# Designing a minibinder against an HD domain-containing protein

The target is an HD domain-containing protein from Hyphomicrobiales.

Target sequence: MTLVPSASWYTDIIAAVDQQQAGIRDHLGRPWAQHFERVALRLIFRKPDATRAHIESALLHDAMMERGGGREMLSALGISQEACEIIDITTPPPNADYYRRFQEVGPAECEIYLDYVRKLCASGNRAAIQMKLADITDTIEACRTGLTPLLIDQFVNRYEPSRKLLEKALGSELG

Starting minibinder: MEIPDFKDYLSEEVEEKLKLFDLEKISDEILELVILILIKQLVSEFEEEIDPNDEEEKEILKIFNEVYEEQVKYYL

Predicted complex (target, then binder):
Amino acid sequence: MTLVPSASWYTDIIAAVDQQQAGIRDHLGRPWAQHFERVALRLIFRKPDATRAHIESALLHDAMMERGGGREMLSALGISQEACEIIDITTPPPNADYYRRFQEVGPAECEIYLDYVRKLCASGNRAAIQMKLADITDTIEACRTGLTPLLIDQFVNRYEPSRKLLEKALGSELG
Amino acid sequence: MEIPDFKDYLSEEVEEKLKLFDLEKISDEILELVILILIKQLVSEFEEEIDPNDEEEKEILKIFNEVYEEQVKYYL
């Protein structure tokens, strides 16, 4: 099947993310930009009626992180206010240690991550919770291979409870 | 893999992955996005599988890049 795209908004975003994340690869050697694409696919798989704003938030969920393009990138791409709100809710608080600690292992680092997820769940923003669930699901799958057994165990023990918190926050309406 | 066979393989693989999605509920616009992402990722996977020291596989890499550039140009 071959389709002719009717809109440029997602192609512009995908190209911008490819450019912003150029040369960065995950621990499996995959281009890091593809993480955002997989998160968008997971969101659409779980929520086939996902809105443009919801999908924008998935493709750009790290825009406000240290390596992101920032507010300037979001503005240049014409990203909706709704998408920007989802990105802001899912971005960890500006703290010099958050980026570093999320990349480290240990009980304290795990608890800091869980606290971040609890606060996200407490926001009550279903779209943000749904987007983060897609994000963490991709992260769990990536962590199951290509790392030492100790690191696999440490990261899975952080992300699986976080995934369960997100699922619970979405409620019985999802299953 | 033959050059003509690559385009057929790409189409078949995309269709197989699309079966995972609830196509009755996905809008045409979102379906186009899903297809674009799937094509992009399949091309990238082929790039990772080639031996850059193999001249025949380097030619296949050229074809991968041309197919991707055509898709981006076509959709932009």

All structures and binding effects described here come from computation, not measurement.

## The second helix and the Phe45 contact

The first trial makes the mutation E32A in the binder's second helix, where Glu32 only grazes the target's Ala7 and Tyr10. The variant is predicted to keep the affinity of the parent, meaning the best design so far. Ala32 makes no lasting contact, and although new contacts appear elsewhere, they bring no net benefit. The starting design remains the parent.

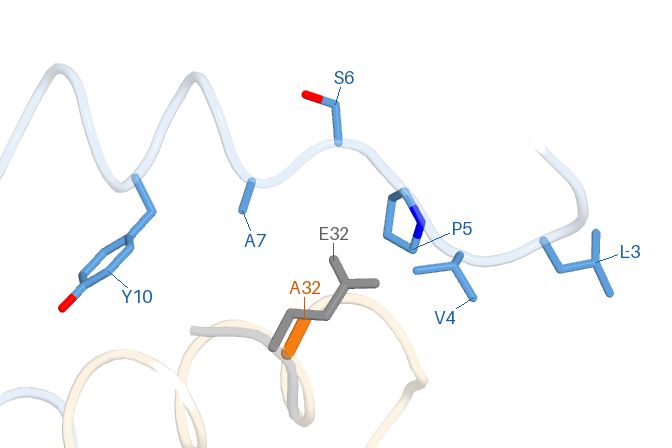
E32A near the target's Ala7 and Tyr10, with the old side chain gray, the new one orange and target residues blue. The close-ups each come from a single predicted structure, whose polar contacts are dashed; some don't hold up in repeat predictions, and the text doesn't count them.

I37R replaces a binder isoleucine that rests against the target's Glu37 and Leu41. In the model, this mutation strongly disfavors binding, and it is discarded. No reliable bound arrangement emerges. Despite the nearby glutamate, a long, charged side chain probably cannot replace the close nonpolar packing of isoleucine.

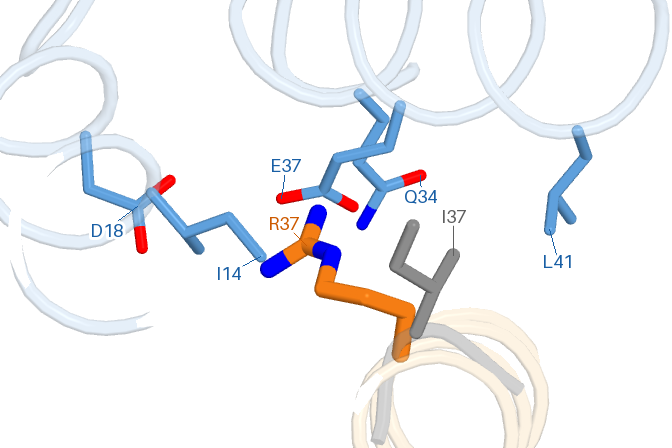
I37R overlaid on the parent's pose, near the target's Glu37 and Leu41.

L20I alters a leucine in the binder's first helix that lies against the target's Phe45. Set against the parent, the variant is an equivalent predicted binder and is not retained. Ile20 meets the same ring, suggesting that this hydrophobic contact tolerates different branching.

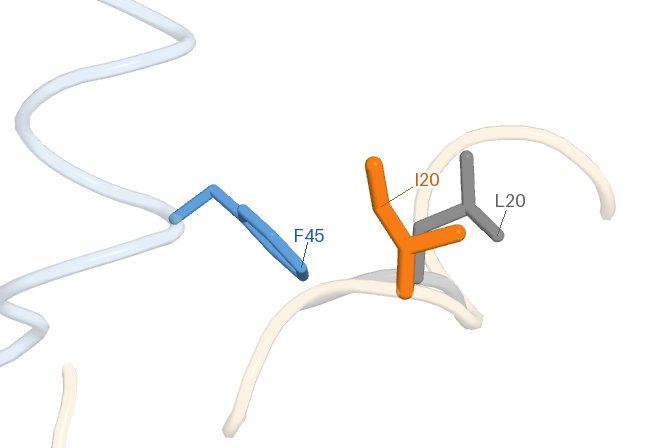
L20I beside the target's Phe45.

E32K reverses the charge of the binder's Glu32, with its faint contacts to Ala7 and Tyr10 of the target. The computed verdict is no difference, so glutamate stays. Lys32 merely brushes Tyr10. With alanine and lysine both tolerated, this position seems to contribute little in the starting design.

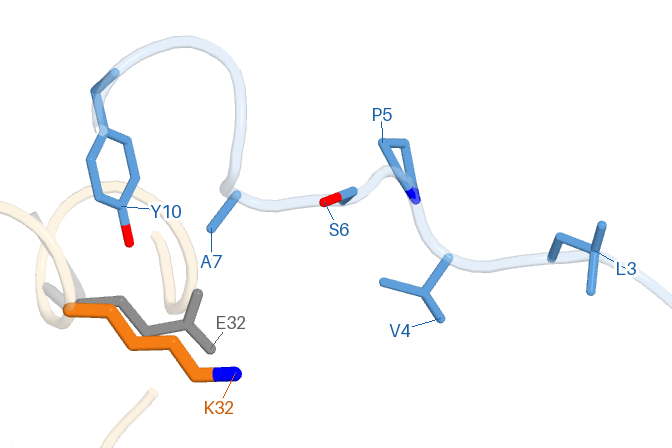
E32K near the target's Ala7 and Tyr10.

The next trial combines L18E and I37V. The binder's Leu18, in the first helix, has no persistent target contact, while its Ile37 packs against the target's Glu37 and Leu41. Here the pair sharply lowers predicted binding and is rejected. The complex cannot be modelled with confidence. Valine may leave a gap at the interface, or glutamate may destabilize the binder's fold, but the trial cannot separate these effects.

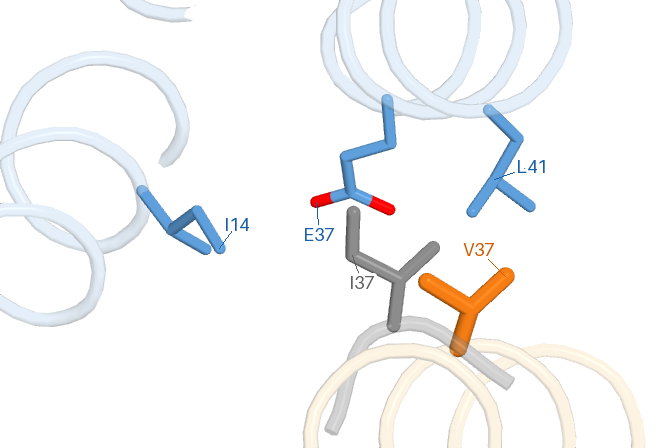
I37V overlaid on the parent's pose, near the target's Ile14, Glu37 and Leu41.

## The face opposite Tyr10, Gln34 and Glu37

Q41R changes a glutamine in the binder's second helix that hydrogen-bonds to the target's Glu37. Its computed effect is to lower affinity, and the parent stands. Arg41 forms no salt bridge with Glu37 and only skims the target's Arg38 and Leu41, while the binder's Leu33 loses contact with the target's Ile55. The missing hydrogen bond and repulsion from Arg38 are both plausible causes.

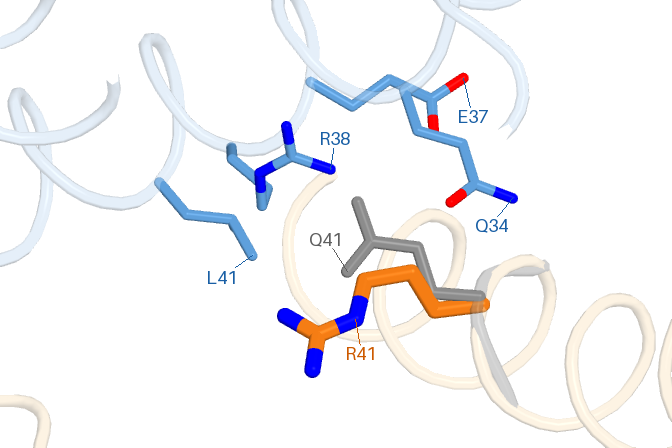
Q41R among the target's Gln34, Glu37, Arg38 and Leu41.

L33E places an acid where the binder's leucine packs against the target's Tyr10 and Ile55. The variant suffers a large loss of predicted affinity and is dropped. It yields no dependable model of the complex, most likely because burying a carboxylate among hydrophobic side chains strips away its water without supplying a charged partner.

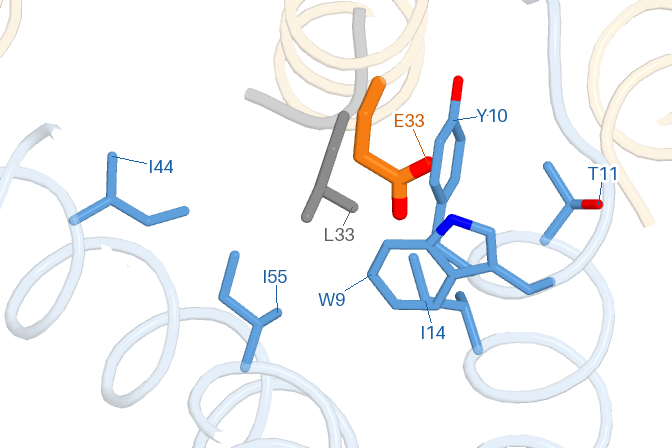
L33E overlaid on the parent's pose, near the target's Trp9, Tyr10 and Ile55.

S44I removes the hydroxyl through which the binder's Ser44 hydrogen-bonds to the target's Gln34. The mutation has a neutral influence on modelled binding, and serine is kept. Ile44 of the binder leans on the target's Pro31 and Gln34, so added packing apparently offsets the lost bond.

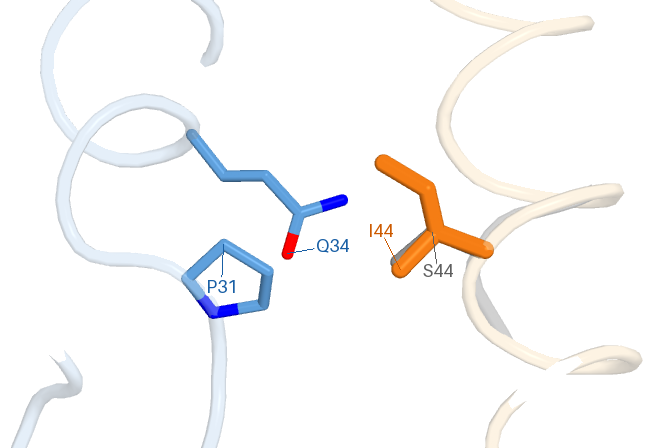
S44I beside the target's Pro31 and Gln34.

L36Y and Q41H are then made together. In the parent, Leu36 touches the target's Tyr10, and Gln41 hydrogen-bonds to the target's Glu37. The double variant is predicted to be the stronger binder and becomes the new parent. Tyr36 reaches the target's N-terminal segment, hydrogen-bonding to the Leu3 backbone and packing against Leu3, Val4 and Pro5 as well as Tyr10. His41 preserves the bond to Glu37 and packs against both that residue and Gln34.

The binder also shifts on the target. Its Leu33 trades Ile55 for Pro5 and Trp9, its Ile37 gains Tyr10, and its Lys40 gives up Ile14 and a salt bridge to Asp18. Both new rings may help by combining a broad surface with a hydrogen bond, but neither mutation can be credited alone.

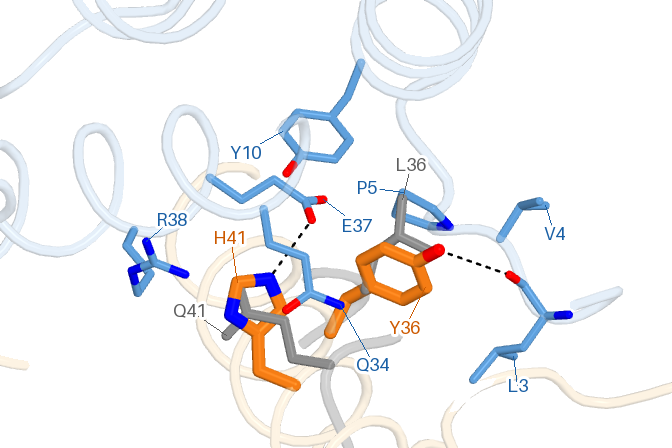
L36Y and Q41H with the target's Leu3, Val4, Pro5, Tyr10, Gln34 and Glu37.

## The target's N-terminus

N65D changes an asparagine in the binder's third helix that makes only glancing contact with the target's Leu3. The prediction is better binding, and the mutation is carried forward. Asp65 packs against the target's Met1, Thr2 and Leu3, hydrogen-bonding to the backbone of the latter two and to the Thr2 side chain. The binder's Tyr36 exchanges Leu3 for Met1, its Ile39 also reaches Met1, and its Glu32 meets Pro5. A carboxylate accepts hydrogen bonds well from exposed backbone amides, and it probably helps hold this end of the target in place.

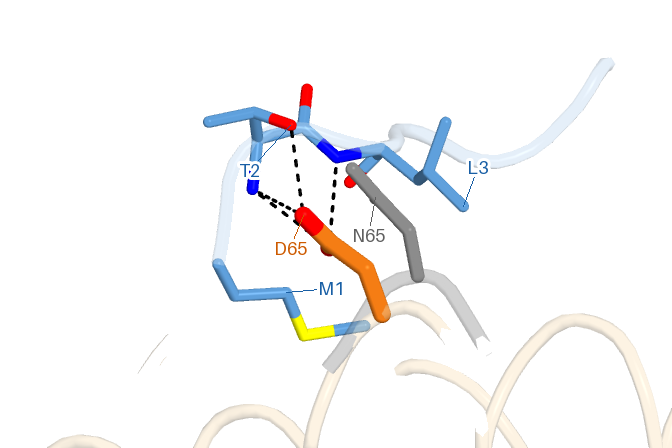
N65D beside the target's Met1, Thr2 and Leu3.

D65Q substitutes a longer, neutral side chain for that aspartate, with its bonds to the target's Thr2 and Leu3. Here the mutation lowers predicted binding, so Asp65 stays. Gln65 retains only packing against Leu3, and the binder's Tyr36 and Ile39 lose Met1. Since asparagine has aspartate's length yet also fares worse, the charge is likely to matter.

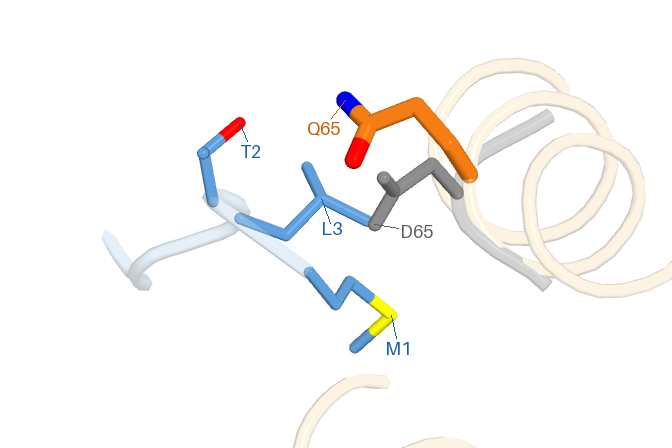
D65Q beside the target's Met1, Thr2 and Leu3.

## The edge at Phe45 and Pro48

L20W enlarges the binder side chain that rests on the target's Phe45. It leaves computed affinity about unchanged and is not adopted. Trp20 finds no partner beyond Phe45, which may explain why leucine, isoleucine and tryptophan serve alike.

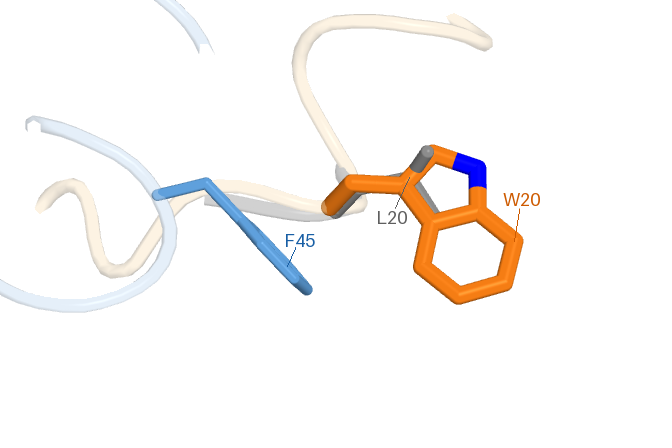
L20W beside the target's Phe45.

K25R modifies a lysine in a binder loop that lies against the target's Pro48. The variant keeps its predicted affinity, and the parent is unchanged. Arg25 of the binder maintains that contact and adds a salt bridge to the target's Asp49. An ion pair between loops may be too exposed to water to contribute much.

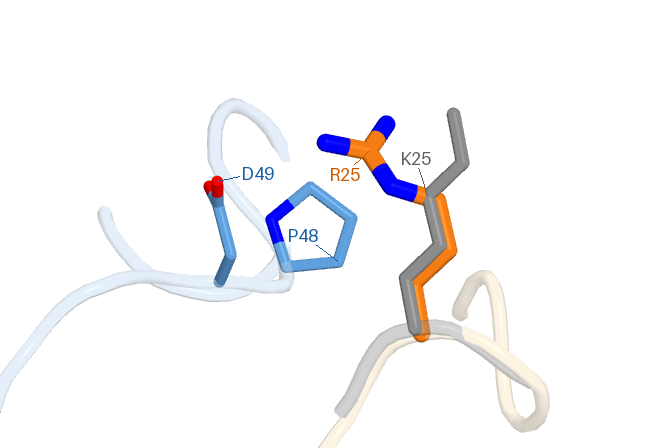
K25R near the target's Pro48 and Asp49.

## Position 61 in the third helix

L61E introduces an acid at a binder position with no consistent target contact. In the model it favors binding, and the variant becomes the parent. Glu61 itself only brushes the target's Met1 and Thr2. Farther along the helix, the binder's Phe64 gains Thr2 and its Tyr68 gains Val4, while its Tyr36 and Ile39 release Met1 and its Glu32 loses packing against Ser6. The benefit may be indirect, as the contacts of Glu61 do not explain it.

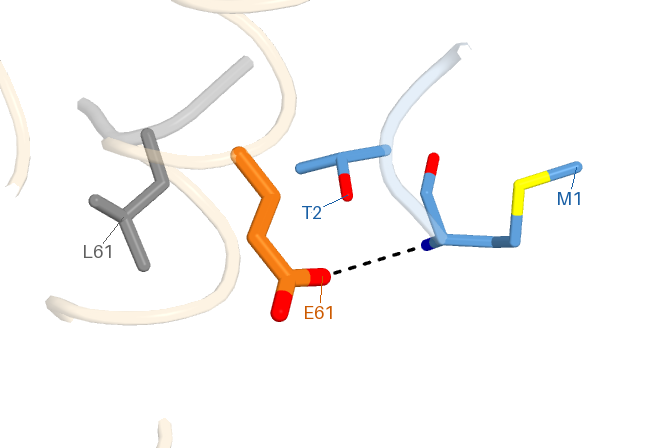
L61E near the target's Met1 and Thr2.

E61T replaces that glutamate, lightly touching the target's Met1 and Thr2, with a small neutral residue. Against the parent, the variant is an equivalent predicted binder, so Glu61 remains. Thr61 packs against Met1, and the binder's Tyr36 loses the target's Val4. Negative charge therefore seems dispensable here, and the earlier gain may reflect exchanging leucine for a polar residue.

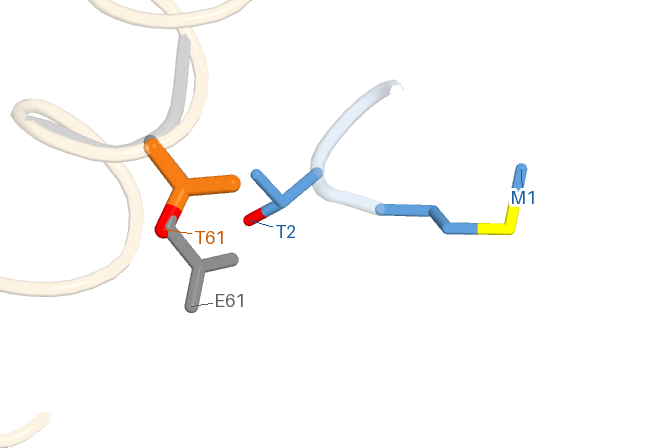
E61T near the target's Met1 and Thr2.

## The interface as a whole

The best design carries L36Y, Q41H, L61E and N65D. Its interface is modelled with confidence, and it is predicted to bind far better than the starting design.

Final minibinder: MEIPDFKDYLSEEVEEKLKLFDLEKISDEILELVIYILIKHLVSEFEEEIDPNDEEEKEIEKIFDEVYEEQVKYYL

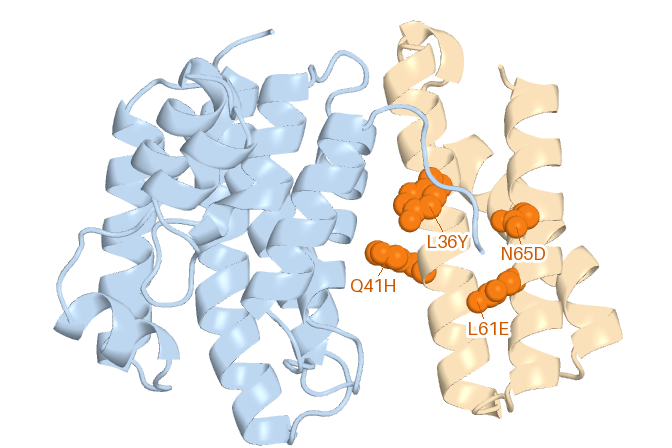
The final complex, with the target pale blue, the binder pale orange and the side chains of L36Y, Q41H, L61E and N65D as orange spheres.

The predictions favor a hydrophobic center on the binder's second helix. Leu33 covers the target's Pro5, Trp9 and Tyr10, and Ile37 covers its Tyr10, Glu37 and Leu41. The binder's Ile30 and Val34, though never varied, extend this surface over the target's Ile44. Beside it, the target's Glu37 receives a salt bridge from Lys40 and a hydrogen bond from His41, which is favored together with Tyr36 against the target's Val4, Pro5 and Tyr10.

At the target's N-terminus, the predictions favor aspartate at binder position 65 to bond with the backbone, flanked by the aromatic Phe64 and Tyr68, and glutamate or threonine over leucine at 61. Positions 20, 25, 32 and 44 tolerate the substitutions tried, although 32 and 44 were varied only in the starting design. The models argue against glutamate at 33, arginine at 37 or 41, glutamine or asparagine at 65, and valine at 37 combined with glutamate at 18.